The target is Mini-ribonuclease 3 from an Oscillospiraceae bacterium.

Target sequence: MTRPVAWTIPALAYLGDAVMEVFVREHLVAKGLAHSAVLNREALKYVRASAQAVAADRLLPLLSEEETAWFHRGRNSKHLNFPKNADPADYRKATGLEVLFGYLHESGQNDRARELFAAGYELQKESMKKEEQKHEKSEN

Starting nanobody (numbered sequentially, not by an antibody scheme): EVQLVESGGGLVQTGDSLRLSCAASGSTDSIAAGAWFRQAPGKQRELVARVTDGGRLEYADFAKVRFTISRDTAKQTVYLQMSSLRPEDTAVYYCAVRISIYIYWGQGTQVTVSS

Predicted complex (target, then binder):
């Protein structure tokens, strides 16, 4: 077998989890949040399976056919044990999203990955960042 | 800069029809994929219909009989034709389109169906 390990479904999910975590942390730091307790609490709103499932539902109708195939390979995987507190449907969608992001990372599609992250979580476009930064500044 | 303008919402009665429009401007690239979502008060946003890159149309179960999505590439517009409206169709309807690698969302248009 000559395929790199990084292209297995578990390996792509493993990588995609890290890719999405980087995007979450970049977003939170860019908002001017500085305290680790606040950063950790805010990060949970993005990384928990229910939030990832919502993001996946927003993205799925707008994915390319190739991206959709990778998402479904992750969602339909006979993956590891579900966390007892997670809804199984949410956990499957979260895994699909992680596999998709792992694929985009490994194929060098970083701009696409960032666009999907922003769209899935309904984050503001570049033109709206200036007003967000202005509001953060005025709160000091 | 790409702008989406949603229109066609409003207050109607049970059994009426509405046509929602989602027009994109500010891009030389064509709409590659489009979708309509809806969100009723207190509920999660849900897919209504989509048109894929290849032009295939897909519908949520509640929409299959009564709603039609279409795309007019000359006008850079995605439509949702809604017939036989019911009170449970009351929601804010959101358009989303993919142009090149980017996804754009509309602001939402209110549809209210009275008894």
């Amino acid at each position: 077998m000559t395929r790199p390990v990084a292209w297995t479904i578990p390996a792509l999910a493993y990588l995609g989890d890290a890719v999405m975590e980087v995007f979450v942390r970049e977003h939170l730091v860019a908002k001017g949040l500085a305290h680790s307790a606040v950063l950790n609490r805010e990060a949970l709103k993005y990384v928990r399976a229910s939030a990832q499932a919502v993001a996946a539902d927003r993205l799925l109708p707008l994915l390319s056919e190739e991206e959709t195939a990778w998402f479904h390979r992750g969602r339909n995987s006979k993956h590891l044990n579900f966390p007892k507190n997670a809804d199984p449907a949410d956990y499957r969608k979260a895994t699909g999203l992680e596999v998709l992001f792992g694929y985009l990372h490994e194929s060098g599609q970083n701009d696409r990955a960032r666009e999907l992250f922003a769209a899935g979580y309904e984050l503001q476009k570049e033109s709206m960042k200036k007003e967000e930064q202005k509001h953060e500044k005025s709160e000091n | 800069e790409v702008q989406l303008v949603e229109s066609g919402g409003g207050l109607v009665q049970t059994g009426d029809s509405l046509r929602l429009s989602c027009a994109a401007s500010g891009s030389t690239d064509s709409i590659a994929a489009g979708a309509w979502f809806r969100q009723a008060p207190g509920k999660q946003r849900e897919l209504v219909a989509r048109v894929t890159d290849g032009g295939r149309l897909e519908y949520a179960d509640f929409a299959k009989v009564r709603f039609t999505i279409s795309r007019d590439t000359a006008k850079q517009t995605v439509y949702l034709q809604m017939s036989s409206l019911r009170p449970e169709d009351t929601a804010v309807y959101y358009c989303a389109v993919r142009i090149s690698i980017y996804i754009y969302w509309g602001q939402g248009t209110q549809v209210t169906v009275s008894s």

All structures and binding outcomes here are computed predictions, not measurements.

Round 1 makes two edits to the binder, Asp53Glu in CDR2 and Tyr102Trp in CDR3. Asp53 has no consistent partner on the target, while Tyr102 rests against the target's Glu115. The affinity prediction comes back about flat, so the starting design remains the template. Glu53 only grazes the target's Ser64, and Trp102 leans on Glu115 as the tyrosine does. Both edits conserve the chemistry, which probably explains why so little changes.

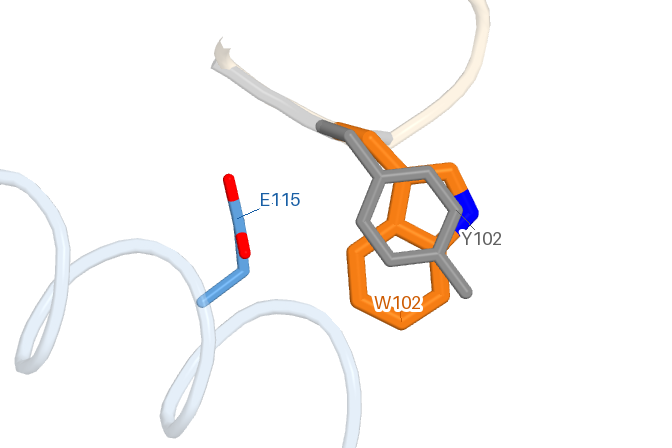
Tyr102Trp beside the target's Glu115, with the old side chain in gray, the new one in orange and the target residue in blue. Dashes in these pictures mark polar contacts in a single prediction; the description keeps to bonds found in a majority of the models.

Round 2 tries Ala33Ser in CDR1, where the alanine just brushes the target's Leu62. With the serine introduced, predicted affinity rises sharply, and this variant becomes the template. Ser33 itself makes no lasting contact. Elsewhere, the binder's Thr52 gains a hydrogen bond and packing with the target's Glu65, and its Asp53 settles against the target's Ser64. The binder also gives up Arg98's hydrogen bond to the Leu62 backbone and Trp105's contact with the target's Arg58. I suspect an indirect effect that seats CDR2 better.

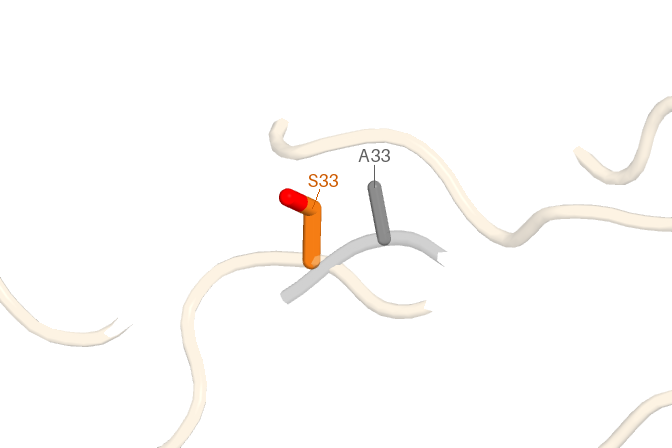
Ala33Ser, with no target residue near enough to be drawn.

Round 3 pairs Arg50Glu in CDR2 with Ile103Thr in CDR3. Arg50 lies against the target's Pro61 and hydrogen bonds to the backbone of Pro61 and Leu63. Ile103 contacts the target's Leu62 and Glu115, with a backbone hydrogen bond to the latter. The expected effect is that binding gets much weaker, and the variant cannot be placed reliably on the target. Glutamate cannot donate arginine's hydrogen bonds, and threonine offers less hydrophobic surface, so either edit or both could be responsible.

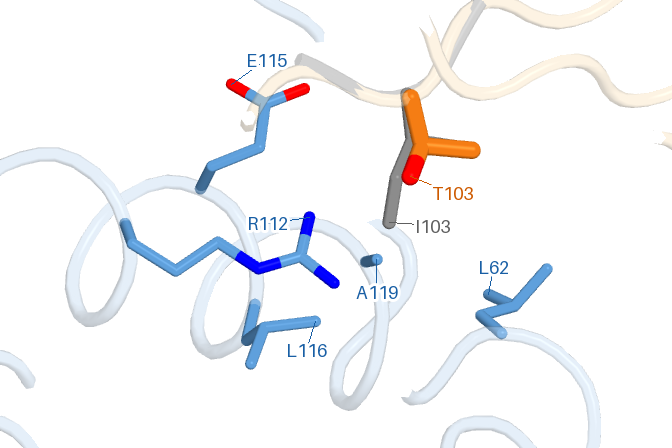
Ile103Thr laid onto the template's pose, among the target's Leu62, Glu115, Leu116 and Ala119.

Round 4 is Arg56Tyr, at a CDR2 arginine in only glancing contact with the target's Glu65. Predicted affinity for this variant goes down steeply, and no convincing complex emerges. So light a contact hardly explains the size of the loss, although removing a positive charge near a glutamate may contribute.

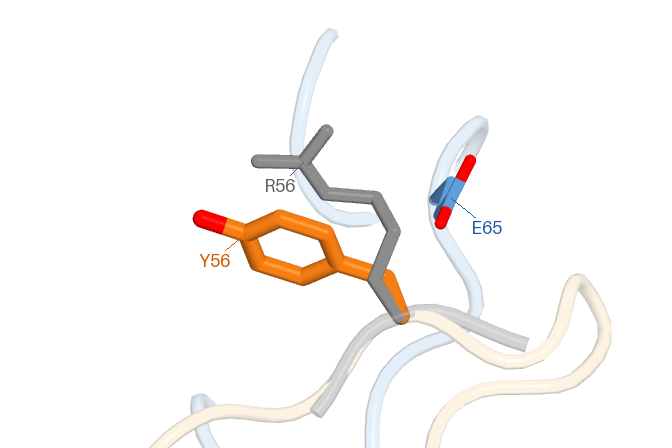
Arg56Tyr superimposed on the template's pose, near the target's Glu65.

Round 5 brings in Ile101Arg in CDR3. The isoleucine sits against the target's Asp111 and Arg112 and makes a backbone hydrogen bond to Arg112. The way I read the prediction, this is a large loss for binding, with no dependable pose to inspect. An arginine might pair with Asp111, but it also puts a long, charged side chain beside Arg112, where a compact hydrophobic one presumably fits better.

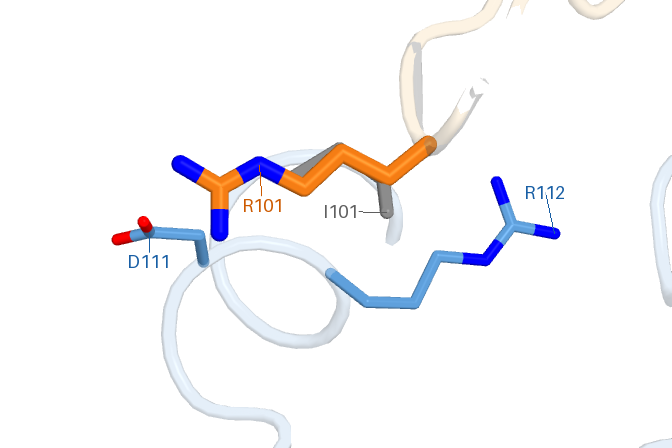
Ile101Arg laid onto the template's pose, with the target's Asp111 and Arg112.

Round 6 tests Ala96Leu at the base of CDR3, where the alanine lightly touches the target's Leu62. The computed affinity verdict is down, and the template stays. Leu96 lies against the target's Glu115, and the binder adopts a different pose. The larger side chain may not fit the existing arrangement, forcing a less favorable one.

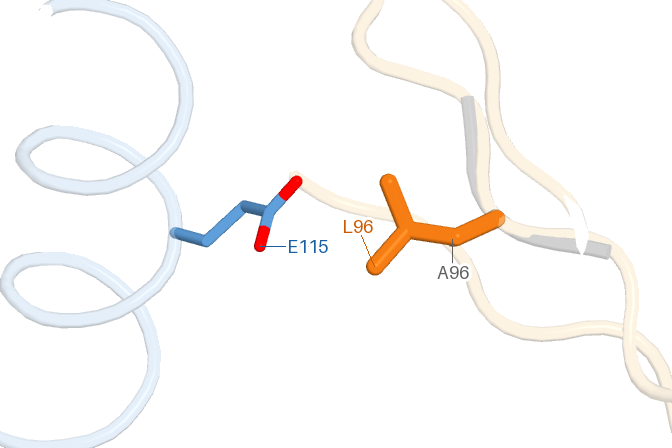
Ala96Leu and the target's Glu115, with the old binder laid onto the new pose.

Round 7 is Ile101Leu, again replacing the binder residue that rests on the target's Asp111 and Arg112. With leucine in place, modelled affinity falls a long way, and the binder's position becomes uncertain. Charge therefore cannot be the whole story at this position. Both leucine and arginine lack isoleucine's branch at the beta carbon, which may shape the packing or help hold the backbone in place for its hydrogen bond.

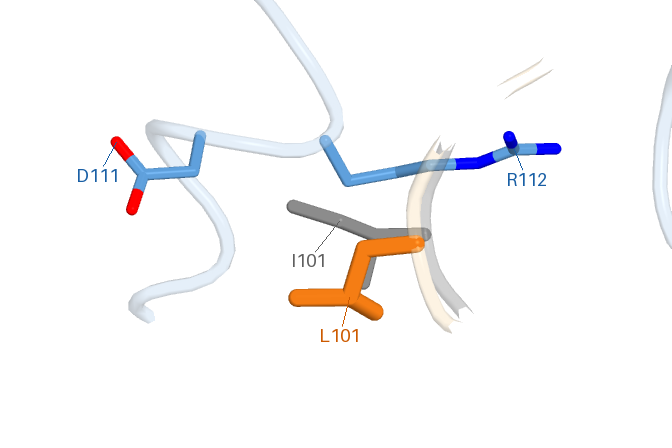
Ile101Leu overlaid on the template's pose, next to the target's Asp111 and Arg112.

Round 8 introduces Gly54Lys in CDR2, where the glycine only skims the target's Glu65. The predicted effect is that binding gets stronger, so Lys54 joins Ser33 in the template. The lysine now lies against Glu65. No salt bridge appears between them, but added contact surface and a positive charge near an acidic residue are plausible reasons for the gain.

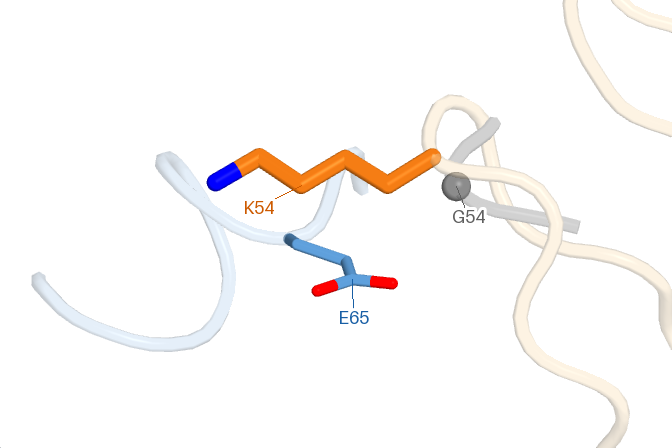
Gly54Lys beside the target's Glu65.

Round 9 combines Arg98Thr and Tyr102Trp in CDR3. Arg98 presses against the target's Arg112, putting two positive charges close together, and Tyr102 contacts the target's Glu115. Predicted affinity for the pair goes up, and both edits enter the template. Thr98 makes only faint contact with the target's Leu62 and Arg112, while Trp102 spans the target's Asp111 and Glu115. Relief of repulsion and a broader ring could both help. Tyr102Trp also features in the neutral round 1, but with another partner and template, so neither edit can be credited alone.

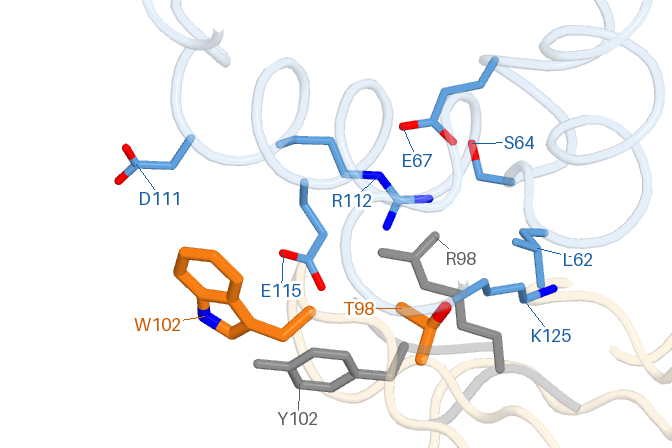
Arg98Thr and Tyr102Trp, with target residues including Leu62, Asp111, Arg112 and Glu115.

Round 10 tries Arg50Ser, replacing the arginine that covers the target's Pro61 and hydrogen bonds to the backbone of Pro61 and Leu63. As I see it, this is a heavy loss for predicted binding, and no trustworthy pose results. This time position 50 changes alone, so the arginine evidently matters in its own right. Serine can donate a hydrogen bond, but is probably too short to reach those backbone carbonyls.

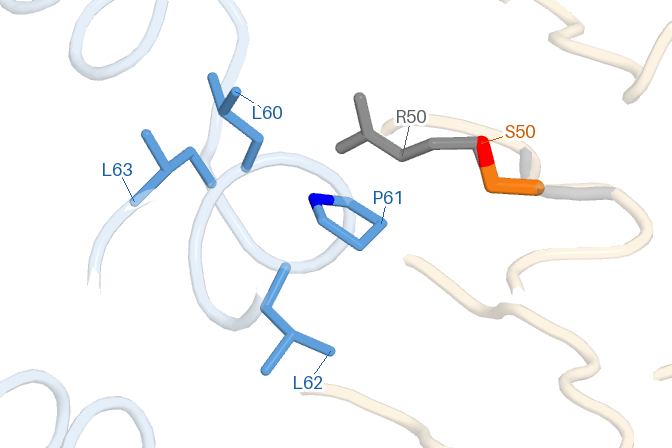
Arg50Ser laid onto the template's pose, by the target's Leu60, Pro61, Leu62 and Leu63.

Round 11 is Ile103His, at the isoleucine nestled against the target's Leu62 and Glu115. The affinity prediction comes back far lower, with no well-defined complex. Histidine could in principle keep the backbone hydrogen bond, so the likelier trouble is a flat, polar ring in a spot suited to an aliphatic side chain.

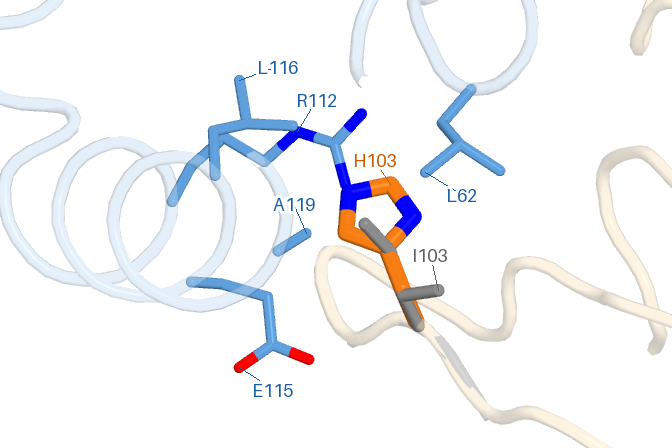
Ile103His superimposed on the template's pose, among the target's Leu62, Glu115, Leu116 and Ala119.

Round 12 makes the edit Arg56Lys. In the current template, Arg56 forms a salt bridge with the target's Glu65. With lysine introduced, computed affinity drops sharply, and the binder has no reliable placement. Since lysine keeps the charge and still fares badly, as tyrosine does, arginine's reach and forked hydrogen-bonding group may be what counts.

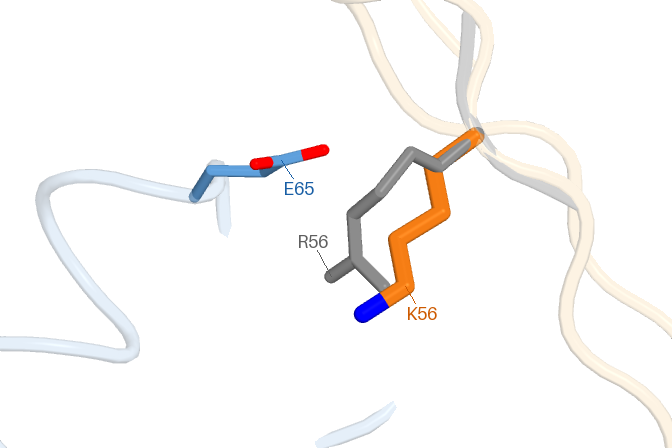
Arg56Lys laid onto the template's pose, near the target's Glu65.

Round 13 tests Asp53Ser. The aspartate rests on the target's Ser64 and hydrogen bonds to the backbone of its Glu65, while sitting near that residue's negative charge. The expected effect is that binding gets far weaker, and the pose is left unresolved. Removing a like charge apparently does not pay for disturbing the backbone hydrogen bond, which the shorter, neutral serine may be unable to maintain.

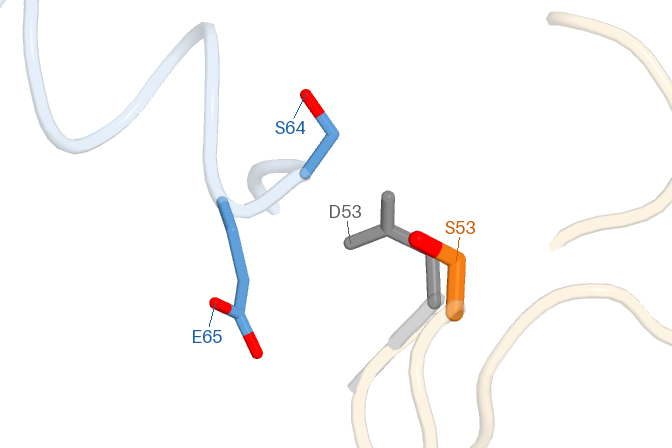
Asp53Ser overlaid on the template's pose, with the target's Ser64 and Glu65.

Round 14 couples Thr52Tyr with Trp102Asn. Thr52 touches and hydrogen bonds to the target's Glu65, and Trp102 lies across the target's Asp111 and Glu115. Predicted affinity for this variant goes down a great deal, and its contacts cannot be read with confidence. Tyrosine may crowd CDR2, while asparagine gives up a broad aromatic surface, but the two effects cannot be separated.

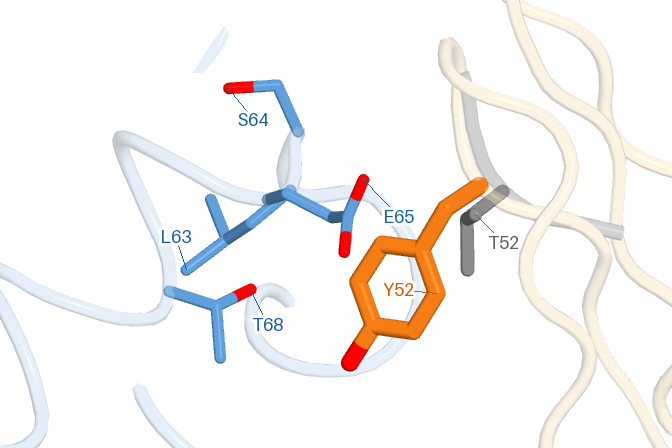
Thr52Tyr with the target's Leu63, Ser64, Glu65 and Thr68.

Round 15 pairs Arg56Trp with Ile103Glu, changing the salt-bridge partner of the target's Glu65 and the residue resting on the target's Leu62 and Glu115. To my eye, the prediction is a major loss for binding, and it offers no credible pose. Tryptophan cannot form the salt bridge, and glutamate would bring a negative charge up to Glu115. Either could be enough, given the single edits at these positions.

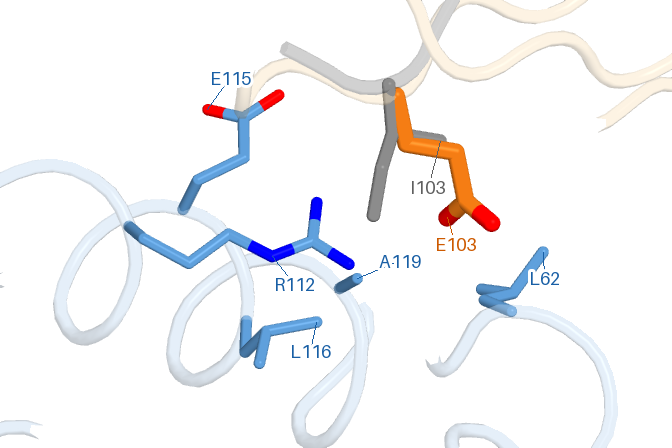
Ile103Glu laid onto the template's pose, by the target's Leu62, Arg112, Glu115 and Leu116.

Round 16 tries Asp53Thr with Ile103Arg. Asp53 engages the target's Ser64 and Glu65 backbone, and Ile103 the target's Leu62 and Glu115. The computed affinity verdict is sharply down, with no settled binding position. The blame cannot be divided, but even a charge complementary to Glu115 does not rescue this pair, consistent with a need for hydrophobic packing at position 103.

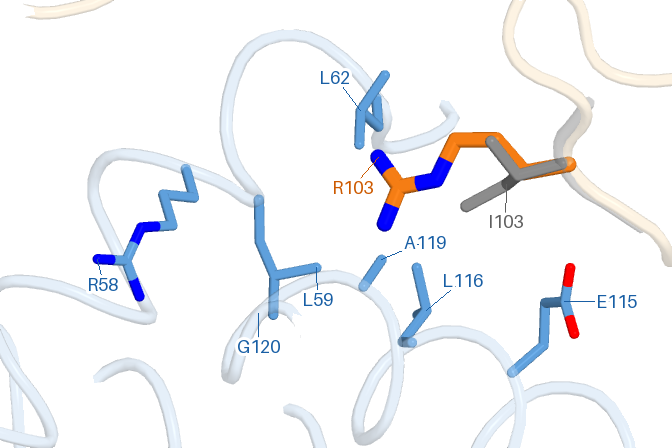
Ile103Arg superimposed on the template's pose, with target residues including Arg58, Leu62, Glu115 and Ala119.

Round 17 is Thr52His, at the threonine that contacts and hydrogen bonds to the target's Glu65. With histidine introduced, predicted affinity falls steeply, and the complex is again uncertain. Histidine and tyrosine can both form hydrogen bonds, but both are much bulkier than threonine, so I infer that this spot needs a small donor at close range.

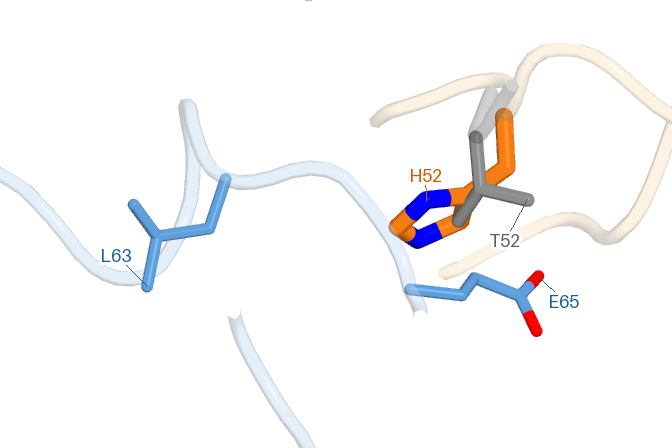
Thr52His laid onto the template's pose, beside the target's Leu63 and Glu65.

The best design overall is the template from round 9, carrying Ala33Ser, Gly54Lys, Arg98Thr and Tyr102Trp. It is predicted to bind far better than the starting nanobody, with a confidently modelled interface.

Final sequence: EVQLVESGGGLVQTGDSLRLSCAASGSTDSIASGAWFRQAPGKQRELVARVTDKGRLEYADFAKVRFTISRDTAKQTVYLQMSSLRPEDTAVYYCAVTISIWIYWGQGTQVTVSS

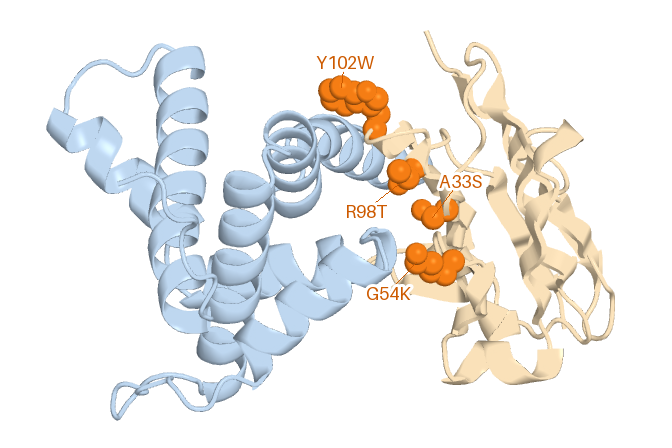
The whole final complex, with the target in pale blue, the binder in pale orange and the side chains that differ from the start as orange spheres.

The predictions favor a binder that holds two neighboring patches of this target. Along the target's Pro61 to Glu65, CDR2 supplies precise polar contacts: Arg50 reaches the backbone, a small Thr52 and an acidic Asp53 make hydrogen bonds at Glu65, and Lys54 and Arg56 bring positive charge to that same glutamate. The binder's framework residues Phe37, Leu47 and Trp105 add hydrophobic cover over the target's Pro61 and Leu62, and serine at binder position 33 seems to help indirectly.

On the target helix bearing Asp111, Arg112 and Glu115, the predictions favor isoleucine at binder positions 101 and 103, each combining packing with a backbone hydrogen bond. They also favor a neutral Thr98 together with a broad aromatic Trp102. The things to avoid in the binder are extra bulk at 52 or 96, polar or charged side chains at 103, and shorter ones at 50 or 53. Even seemingly conservative edits deserve caution, since Ile101Leu and Arg56Lys both carry a large predicted cost.